# Changing a minibinder against a Metallosphaera DUF3211 protein

Exposed methionine and aromatic side chains offer a binder a greasy surface to cover, but nearby charges and backbone groups still need water or a polar partner. The site on this target, a DUF3211 domain-containing protein from Metallosphaera, posed both problems to a helical minibinder of 78 residues.

Target sequence: MERSITITTTYDKRSLISILSDPTFVLPRLFPPIKSVSRGENSFDGEGRFMTTKFHMHGTVIVRDDIVYGFYLSAGGSQGNGRLIFTFNNNEINLKLEYQGKMEKLSGLFFIDRWFSDFASKLNEEIKAEVIKRRL

Starting binder sequence: MLEEILRLVREARRIRPYDPARSRRLLDEAGRLAARYDEEHGTDFKLGLEASEGDDEYLDFVIAVLEKQYAKAIAAAQ

Predicted complex (target, then binder):
């Protein structure tokens, strides 16, 4: 499964990278089932729930010219893996989600199209608040 | 509390093609009850109901999960 969306922004790349490389900012906003995120230096663990299902997401964040989240998602004995990629080009952010798993149900439960588009539509306002909060 | 949530959601699903405004009000009420249930049981049916907006097939899935949960609650009470 693959989804992509482009977001127009007025924020500088350095501020965007500072905010979007933070799994505690990104993951609960992009994936509402994720209720808490703990982070290490280059890693993260997300815990979540959706209806009666508990989810665990474990992964890494690598920052170069882009930002790549590589992750595993597990629920009810089922697993999948994916990547969340932020690419920056002029005044645009491209957000790409790739996911592979044997369980199509996990992708249908966790990767709802409306949540992906809602994240994109709210991103500039959320970044505005975060820039102020972080004194960027 | 699941019984009332199920009653509301089933009715909202049934009338959605005919009276979408009333269906939305029923789902809003179900959502408030679901939030209380979720706090007590560590679930997130409220998010499931929100995710079903504009998607009858997904709402049918949410109903099926609610039905399974209700059956478990009844069995546990015996």

Every structure here was predicted and every outcome inferred from those predictions, with nothing measured. Each round made one or more changes to the template, meaning the best design so far, and was ranked against it.

## Round 1: V65→Y

The binder's V65, in helix 4, rested against the target's M51. With tyrosine there, the design ranked far worse. The variant could not be placed on the target with confidence, perhaps because the ring needed more room than valine had occupied.

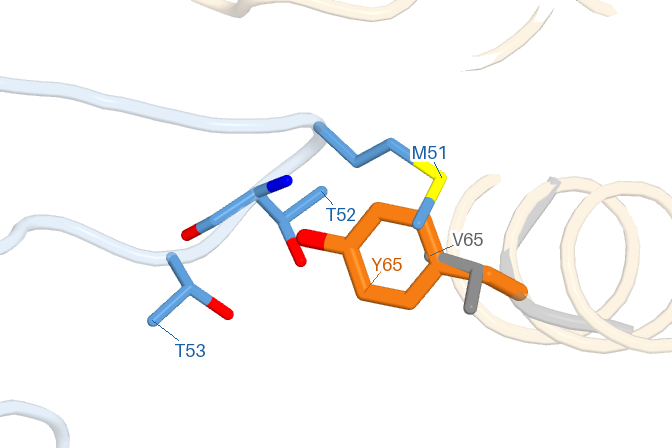
V65→Y overlaid on the template's pose near target M51, T52 and T53, with the old side chain gray, the new one orange and target residues blue. Throughout, dashed lines are the polar contacts of just the one model drawn; the text counts only contacts that most of the models share.

## Round 2: A51→D

In helix 3, the binder's A51 lay against the target's W115. Aspartate in its place ranked far worse, and no reliable pose emerged. A carboxylate is costly to strip of water, and an aromatic surface probably offered little in return.

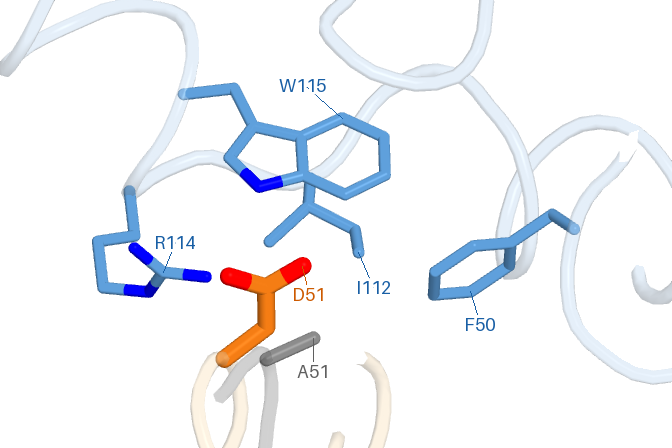
A51→D with target F50, I112, R114 and W115.

## Round 3: V65→L

This change exchanged the binder's V65, in contact with target M51, for leucine. The result ranked far worse, with no trustworthy placement. Leucine preserved the hydrophobic character, so this round and the tyrosine variant together suggested a limit on size or shape.

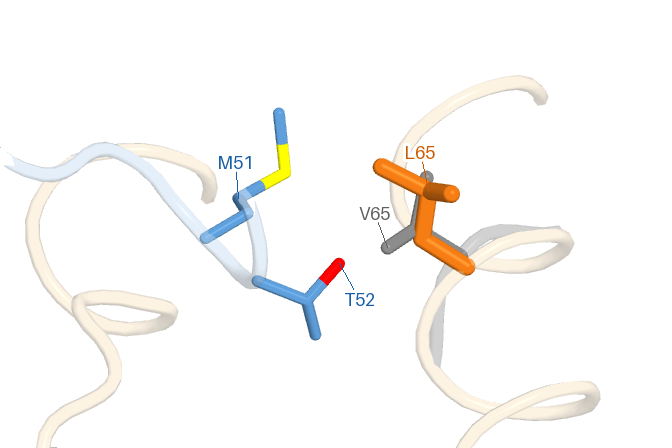
V65→L beside target M51 and T52.

## Round 4: F61→D

The binder's F61, in helix 4, touched the target's M51 and L109. Changing it to aspartate gave a design that ranked far worse and whose position on the target was uncertain. Losing the ring and bringing a charge to a nonpolar patch could both have contributed.

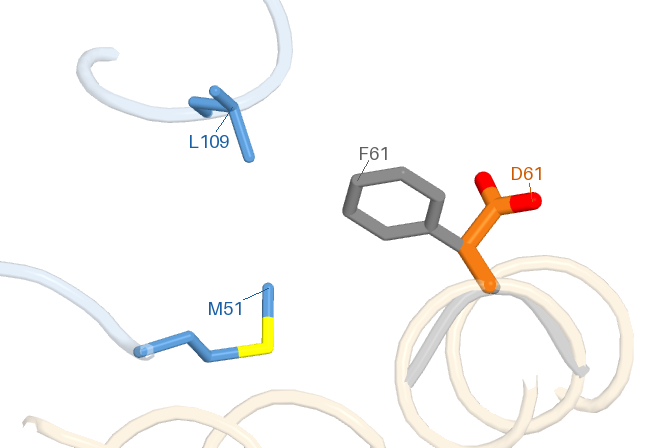
F61→D overlaid on the template's pose, with target M51 and L109.

## Round 5: G42→Y and F61→V

The binder's loop residue G42 only grazed target R49, while its F61 lay against target M51 and L109. The double change ranked far worse.

Y42 still just brushed R49, whereas V61 lost M51 and scarcely reached L109. Reduced hydrophobic coverage was a plausible cause, although the effects of the two changes could not be separated.

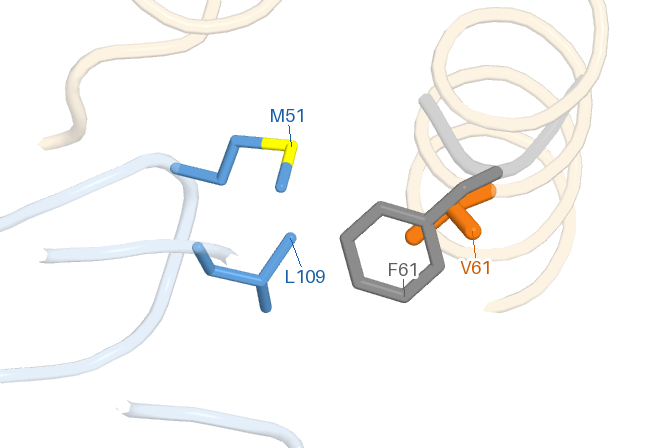
F61→V with target M51 and L109.

## Round 6: G42→A

The same binder glycine, at the fringe of target R49, became alanine. This design ranked better and became the template.

A42 made only glancing contact with the target's R49 and K54, which hardly explained the gain. Alanine allows fewer backbone conformations than glycine, so it may have steadied the loop.

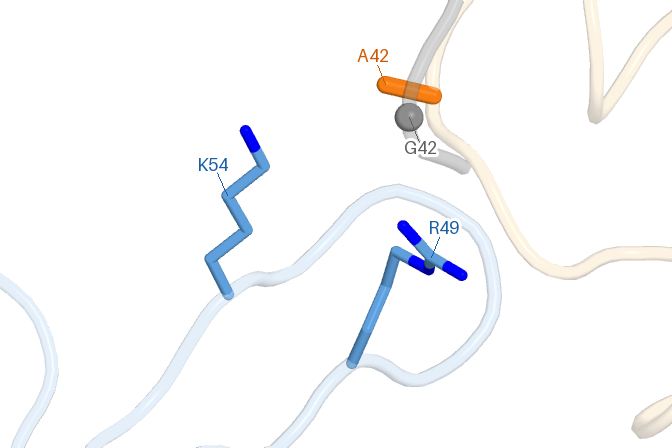
G42→A near target R49 and K54.

## Round 7: T43→Q and F61→Y

In the new template, the binder's loop residue T43 sat against target M51 and T52, and its F61 met target M51, K105, F110 and F111. Changing both produced a far worse rank and no dependable pose.

Glutamine was longer than threonine, and tyrosine brought a hydroxyl into largely nonpolar surroundings. Either might have disturbed the fit around M51.

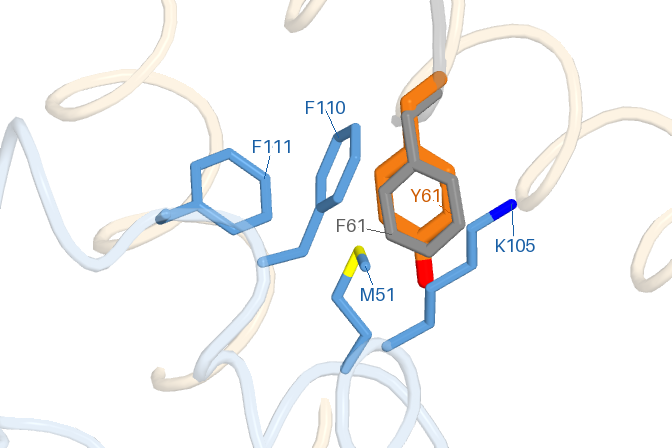
F61→Y overlaid on the template's pose among target M51, K105, F110 and F111.

## Round 8: D44→Y and E50→D

The binder's loop residue D44 formed a salt bridge with target K35, leaned on R49 and shared a backbone hydrogen bond with M51. Its E50, in helix 3, only skimmed target R114. The variant carrying both changes ranked far worse.

The prediction did not settle on a pose. Removing the salt bridge seemed the likelier cause, but aspartate also suits a helix less well than glutamate, and neither change was tested alone.

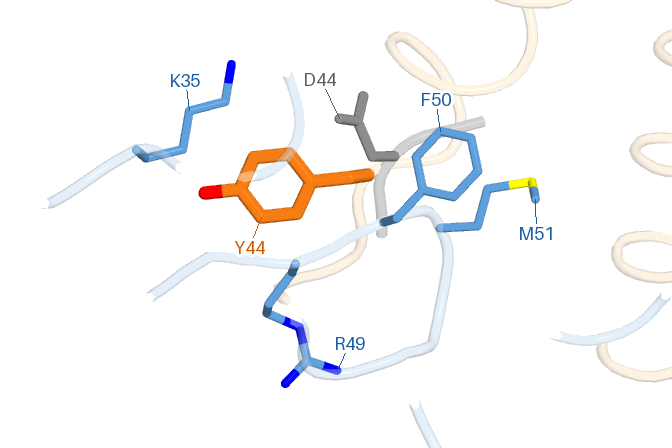
D44→Y with target K35, R49, F50 and M51.

## Round 9: T43→S

Serine removed a methyl group from the binder's T43, which nestled against target M51 and T52. The design ranked far worse and could not be positioned reliably. Since the hydroxyl remained, threonine's branched shape probably mattered, either for packing or for holding the loop's conformation.

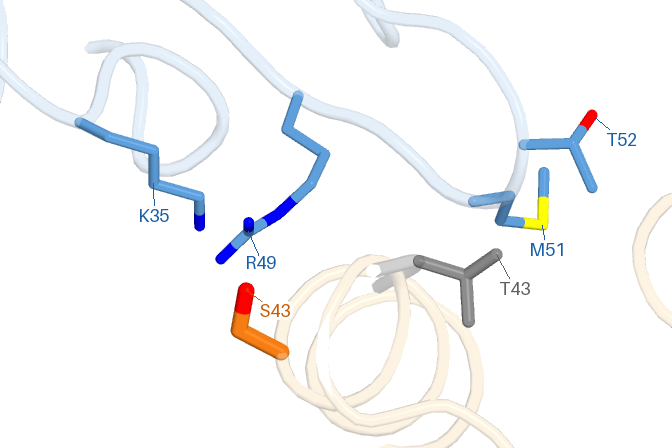
T43→S overlaid on the template's pose, with target K35, R49, M51 and T52.

## Round 10: E53→R

The binder's E53, in the loop after helix 3, made a backbone hydrogen bond to target R114. With its charge reversed, the design ranked far better, and E53→R joined G42→A in the template.

R53 kept the hydrogen bond, lay along R114 and formed a salt bridge with target D118. This brought two positive groups close together, but the added packing and the acidic partner apparently outweighed the repulsion. Judging by R114's charge alone would have pointed the other way.

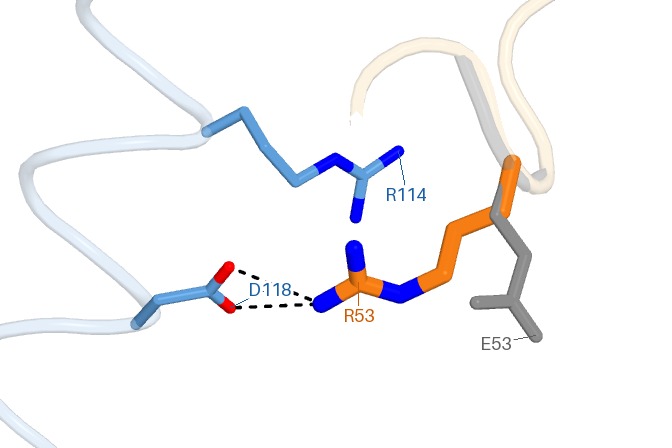
E53→R with target R114 and D118.

## Round 11: D55→V

The binder's loop residue D55 made only marginal contact with target R114. Valine there ranked far worse.

V55 had no consistent partner on the target. Elsewhere, binder T43 lost its packing against target M51 and T52, and binder L47 lost target W115, while binder F61 gained target S107. The cost seemed to come from a shift in how the whole binder sat.

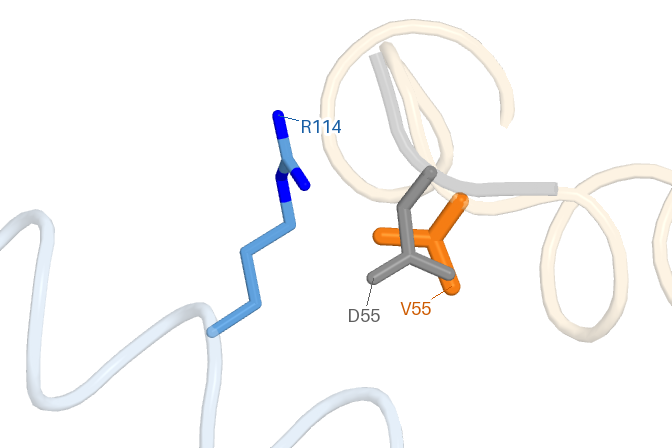
D55→V near target R114.

## Round 12: A64→G and Y70→L

Neither A64 nor Y70, both in the binder's helix 4, consistently touched the target. When they were changed together, the design ranked far worse.

The new residues also stayed clear of the target, yet the interface rearranged. Binder A51 lost target F111 and W115, and binder Y58 lost target F110. The binder's D44, E50 and F61 gained contacts with target F50, R114 and L109, respectively. Glycine may have loosened the helix, or leucine may have altered the binder's internal packing.

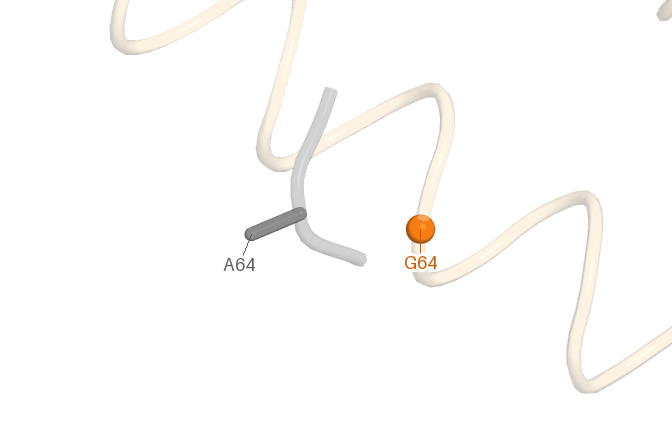
A64→G, with no target residue near enough to be drawn.

## Round 13: V62→A

In helix 4, the binder's V62 pressed against target M51. Trimming it to alanine ranked far worse. A62 hardly reached the methionine, suggesting that in this template nothing made up for the lost packing.

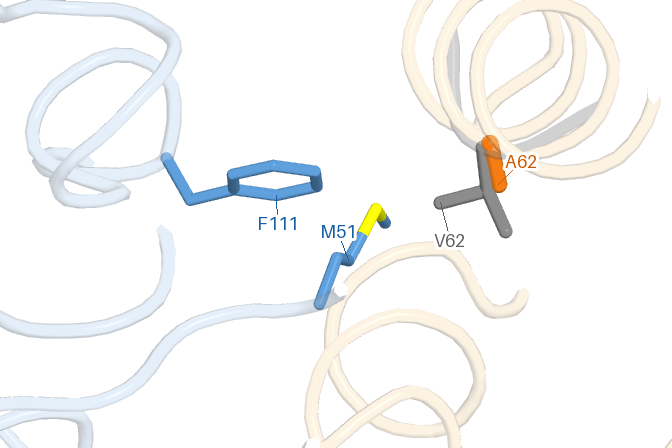
V62→A with target M51 and F111.

## Round 14: R53→A

The binder's R53 lay along target R114, made a backbone hydrogen bond to it and paired with target D118. The alanine version ranked worse.

Only the hydrogen bond survived. This supported the inference that arginine's side chain had contributed something of its own in round 10, beyond the removal of glutamate.

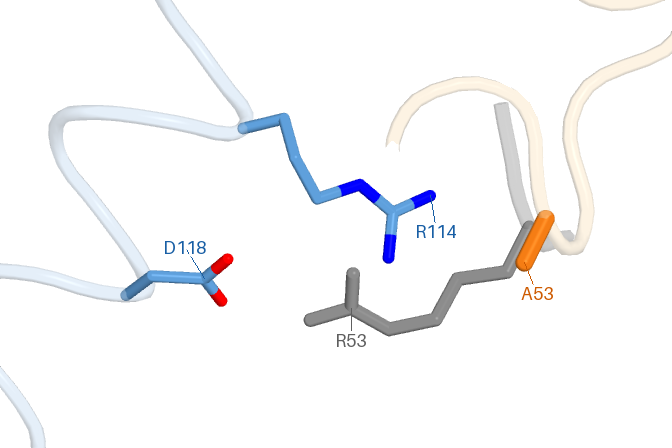
R53→A with target R114 and D118.

## Round 15: D55→V and V62→A

This round combined the changes at binder D55, on the edge of target R114, and binder V62, against target M51. The pair ranked better, and both were carried forward alongside G42→A and E53→R.

V55 only brushed R114, and A62 only brushed M51, so their contacts did not explain the result. Each change alone had ranked far worse against the same template. Together they may have let helix 4 and the preceding loop settle in a way that neither allowed separately.

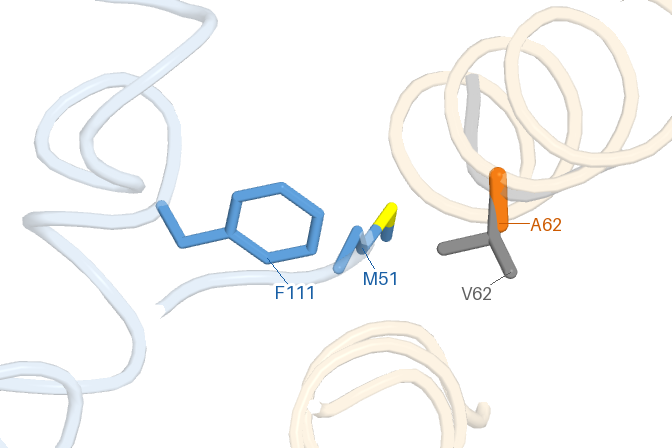
V62→A, one of the paired changes, with target M51 and F111.

## Round 16: Y58→D

The binder's Y58, in helix 4, lay against the target's F110 and F111. Aspartate at this position ranked far worse.

D58 retained only F111. Binder E57 also lost F110, and the backbone hydrogen bonds from binder A42 and R53 to target R49 and R114 disappeared, although binder A51 gained target F50. A small charged group probably covered the aromatic patch poorly and unsettled the wider interface.

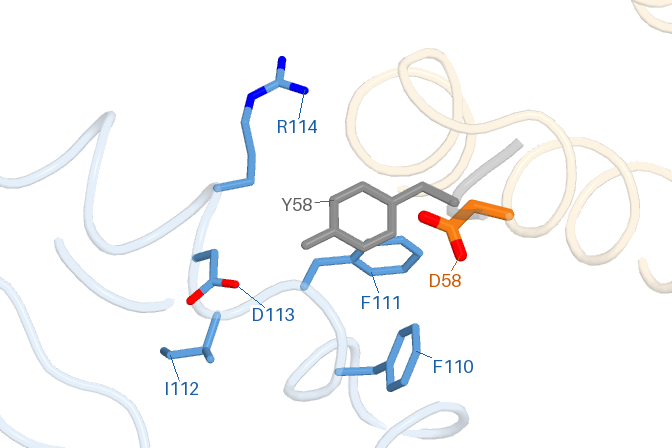
Y58→D with target F110, F111, I112, D113 and R114.

## Round 17: V55→A

The binder's V55, in light contact with target R114, was shortened to alanine. The outcome was a far worse rank.

A55 held no lasting contact, and the binder's A42 and A51 lost their backbone hydrogen bonds to target R49 and R114, respectively. In the presence of A62, valine's bulk may have helped position the binder's backbone.

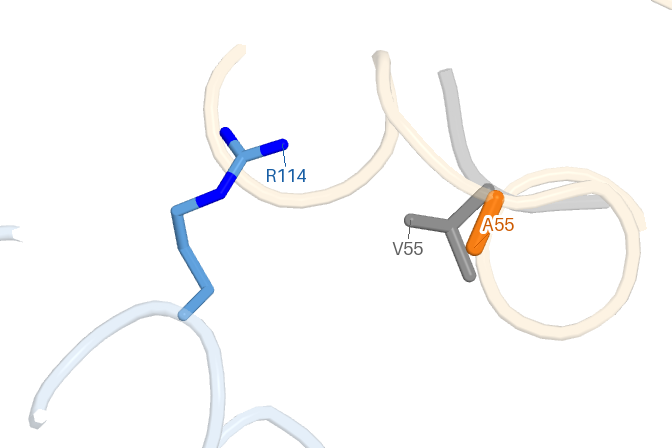
V55→A near target R114.

## Round 18: Y58→F

Phenylalanine removed the hydroxyl from the binder's Y58, which touched target F110 and F111. This design ranked far worse.

F58 kept both partners, while binder F61 traded target K105 for S107. These modest differences did not account for so large a drop, though the result implied a role for the hydroxyl.

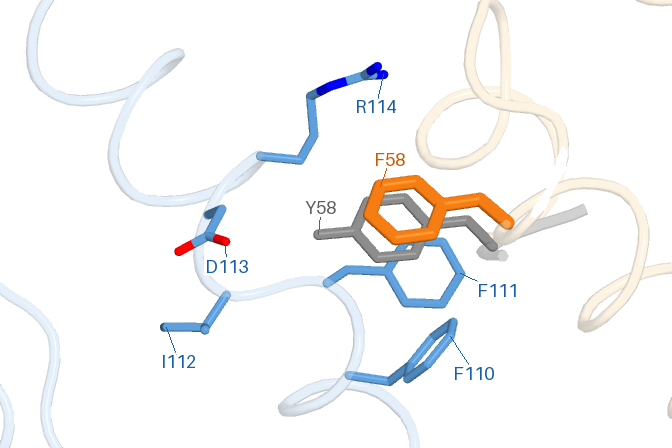
Y58→F with target F110, F111, I112, D113 and R114.

## Round 19: D44→K

Lysine replaced the binder's D44, which paired with target K35, rested on R49 and bonded backbone to backbone with M51. The variant ranked far worse, and no convincing pose was found.

A positive charge beside K35 and R49 was probably repelled. Both replacements tried here had removed the acid, consistent with a need for the salt bridge.

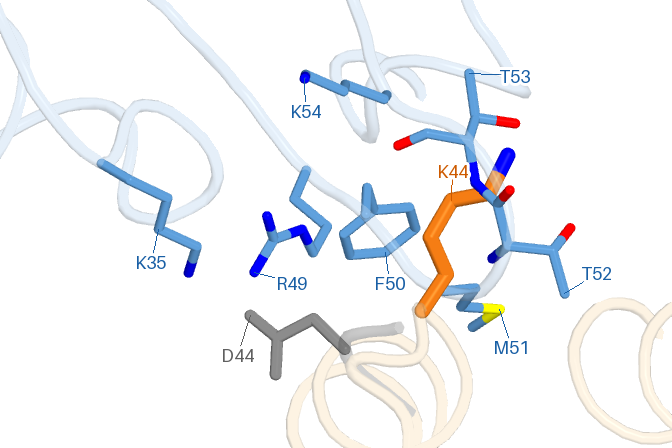
D44→K overlaid on the template's pose, with target K35 and R49 through K54.

## The final design

The best design overall came from round 15 and carried G42→A, E53→R, D55→V and V62→A. It ranked far better than the start, and its interface was predicted with confidence.

Final binder sequence: MLEEILRLVREARRIRPYDPARSRRLLDEAGRLAARYDEEHATDFKLGLEASRGVDEYLDFAIAVLEKQYAKAIAAAQ

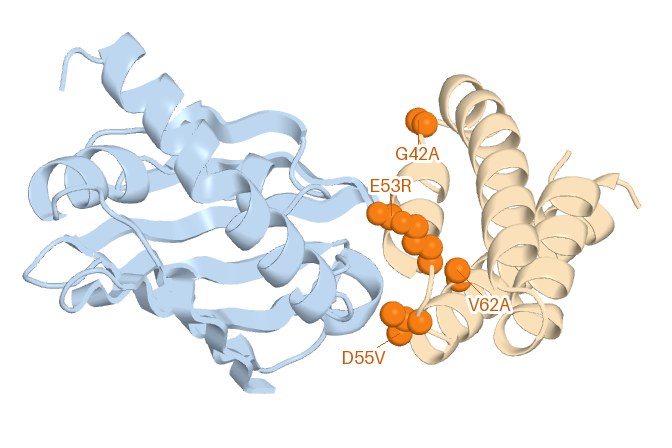
The final complex, with the target pale blue, the binder pale orange and the side chains that differ from the start as orange spheres.

## What this target wanted from a binder

The predictions favored closely fitted, mostly nonpolar coverage of target M51, supplied by the binder's T43, F45, F61 and V65. Threonine was preferred at 43, phenylalanine at 61 and valine at 65. The target's aromatic residues F50, F110, F111 and W115 were covered chiefly by binder L47, A51, Y58 and F61, with tyrosine preferred even to phenylalanine at 58. F45 and L47 were never varied.

At the polar edges, the predictions favored aspartate at binder position 44, facing target K35, and arginine at 53, beside target R114. The arginine's salt bridge to target D118 was absent from the final model, so it was not a sure explanation for that preference. Backbone hydrogen bonds to target R49, M51 and R114 completed the interface. Alanine was favored at binder position 42, while V55 and A62 helped only as a pair.

The predictions disfavored acids against the hydrophobic patches, a positive charge at binder position 44, larger side chains at 65 and the loss of threonine's methyl group at 43. Even conservative changes, and changes to residues that scarcely met the target, could carry a large predicted cost.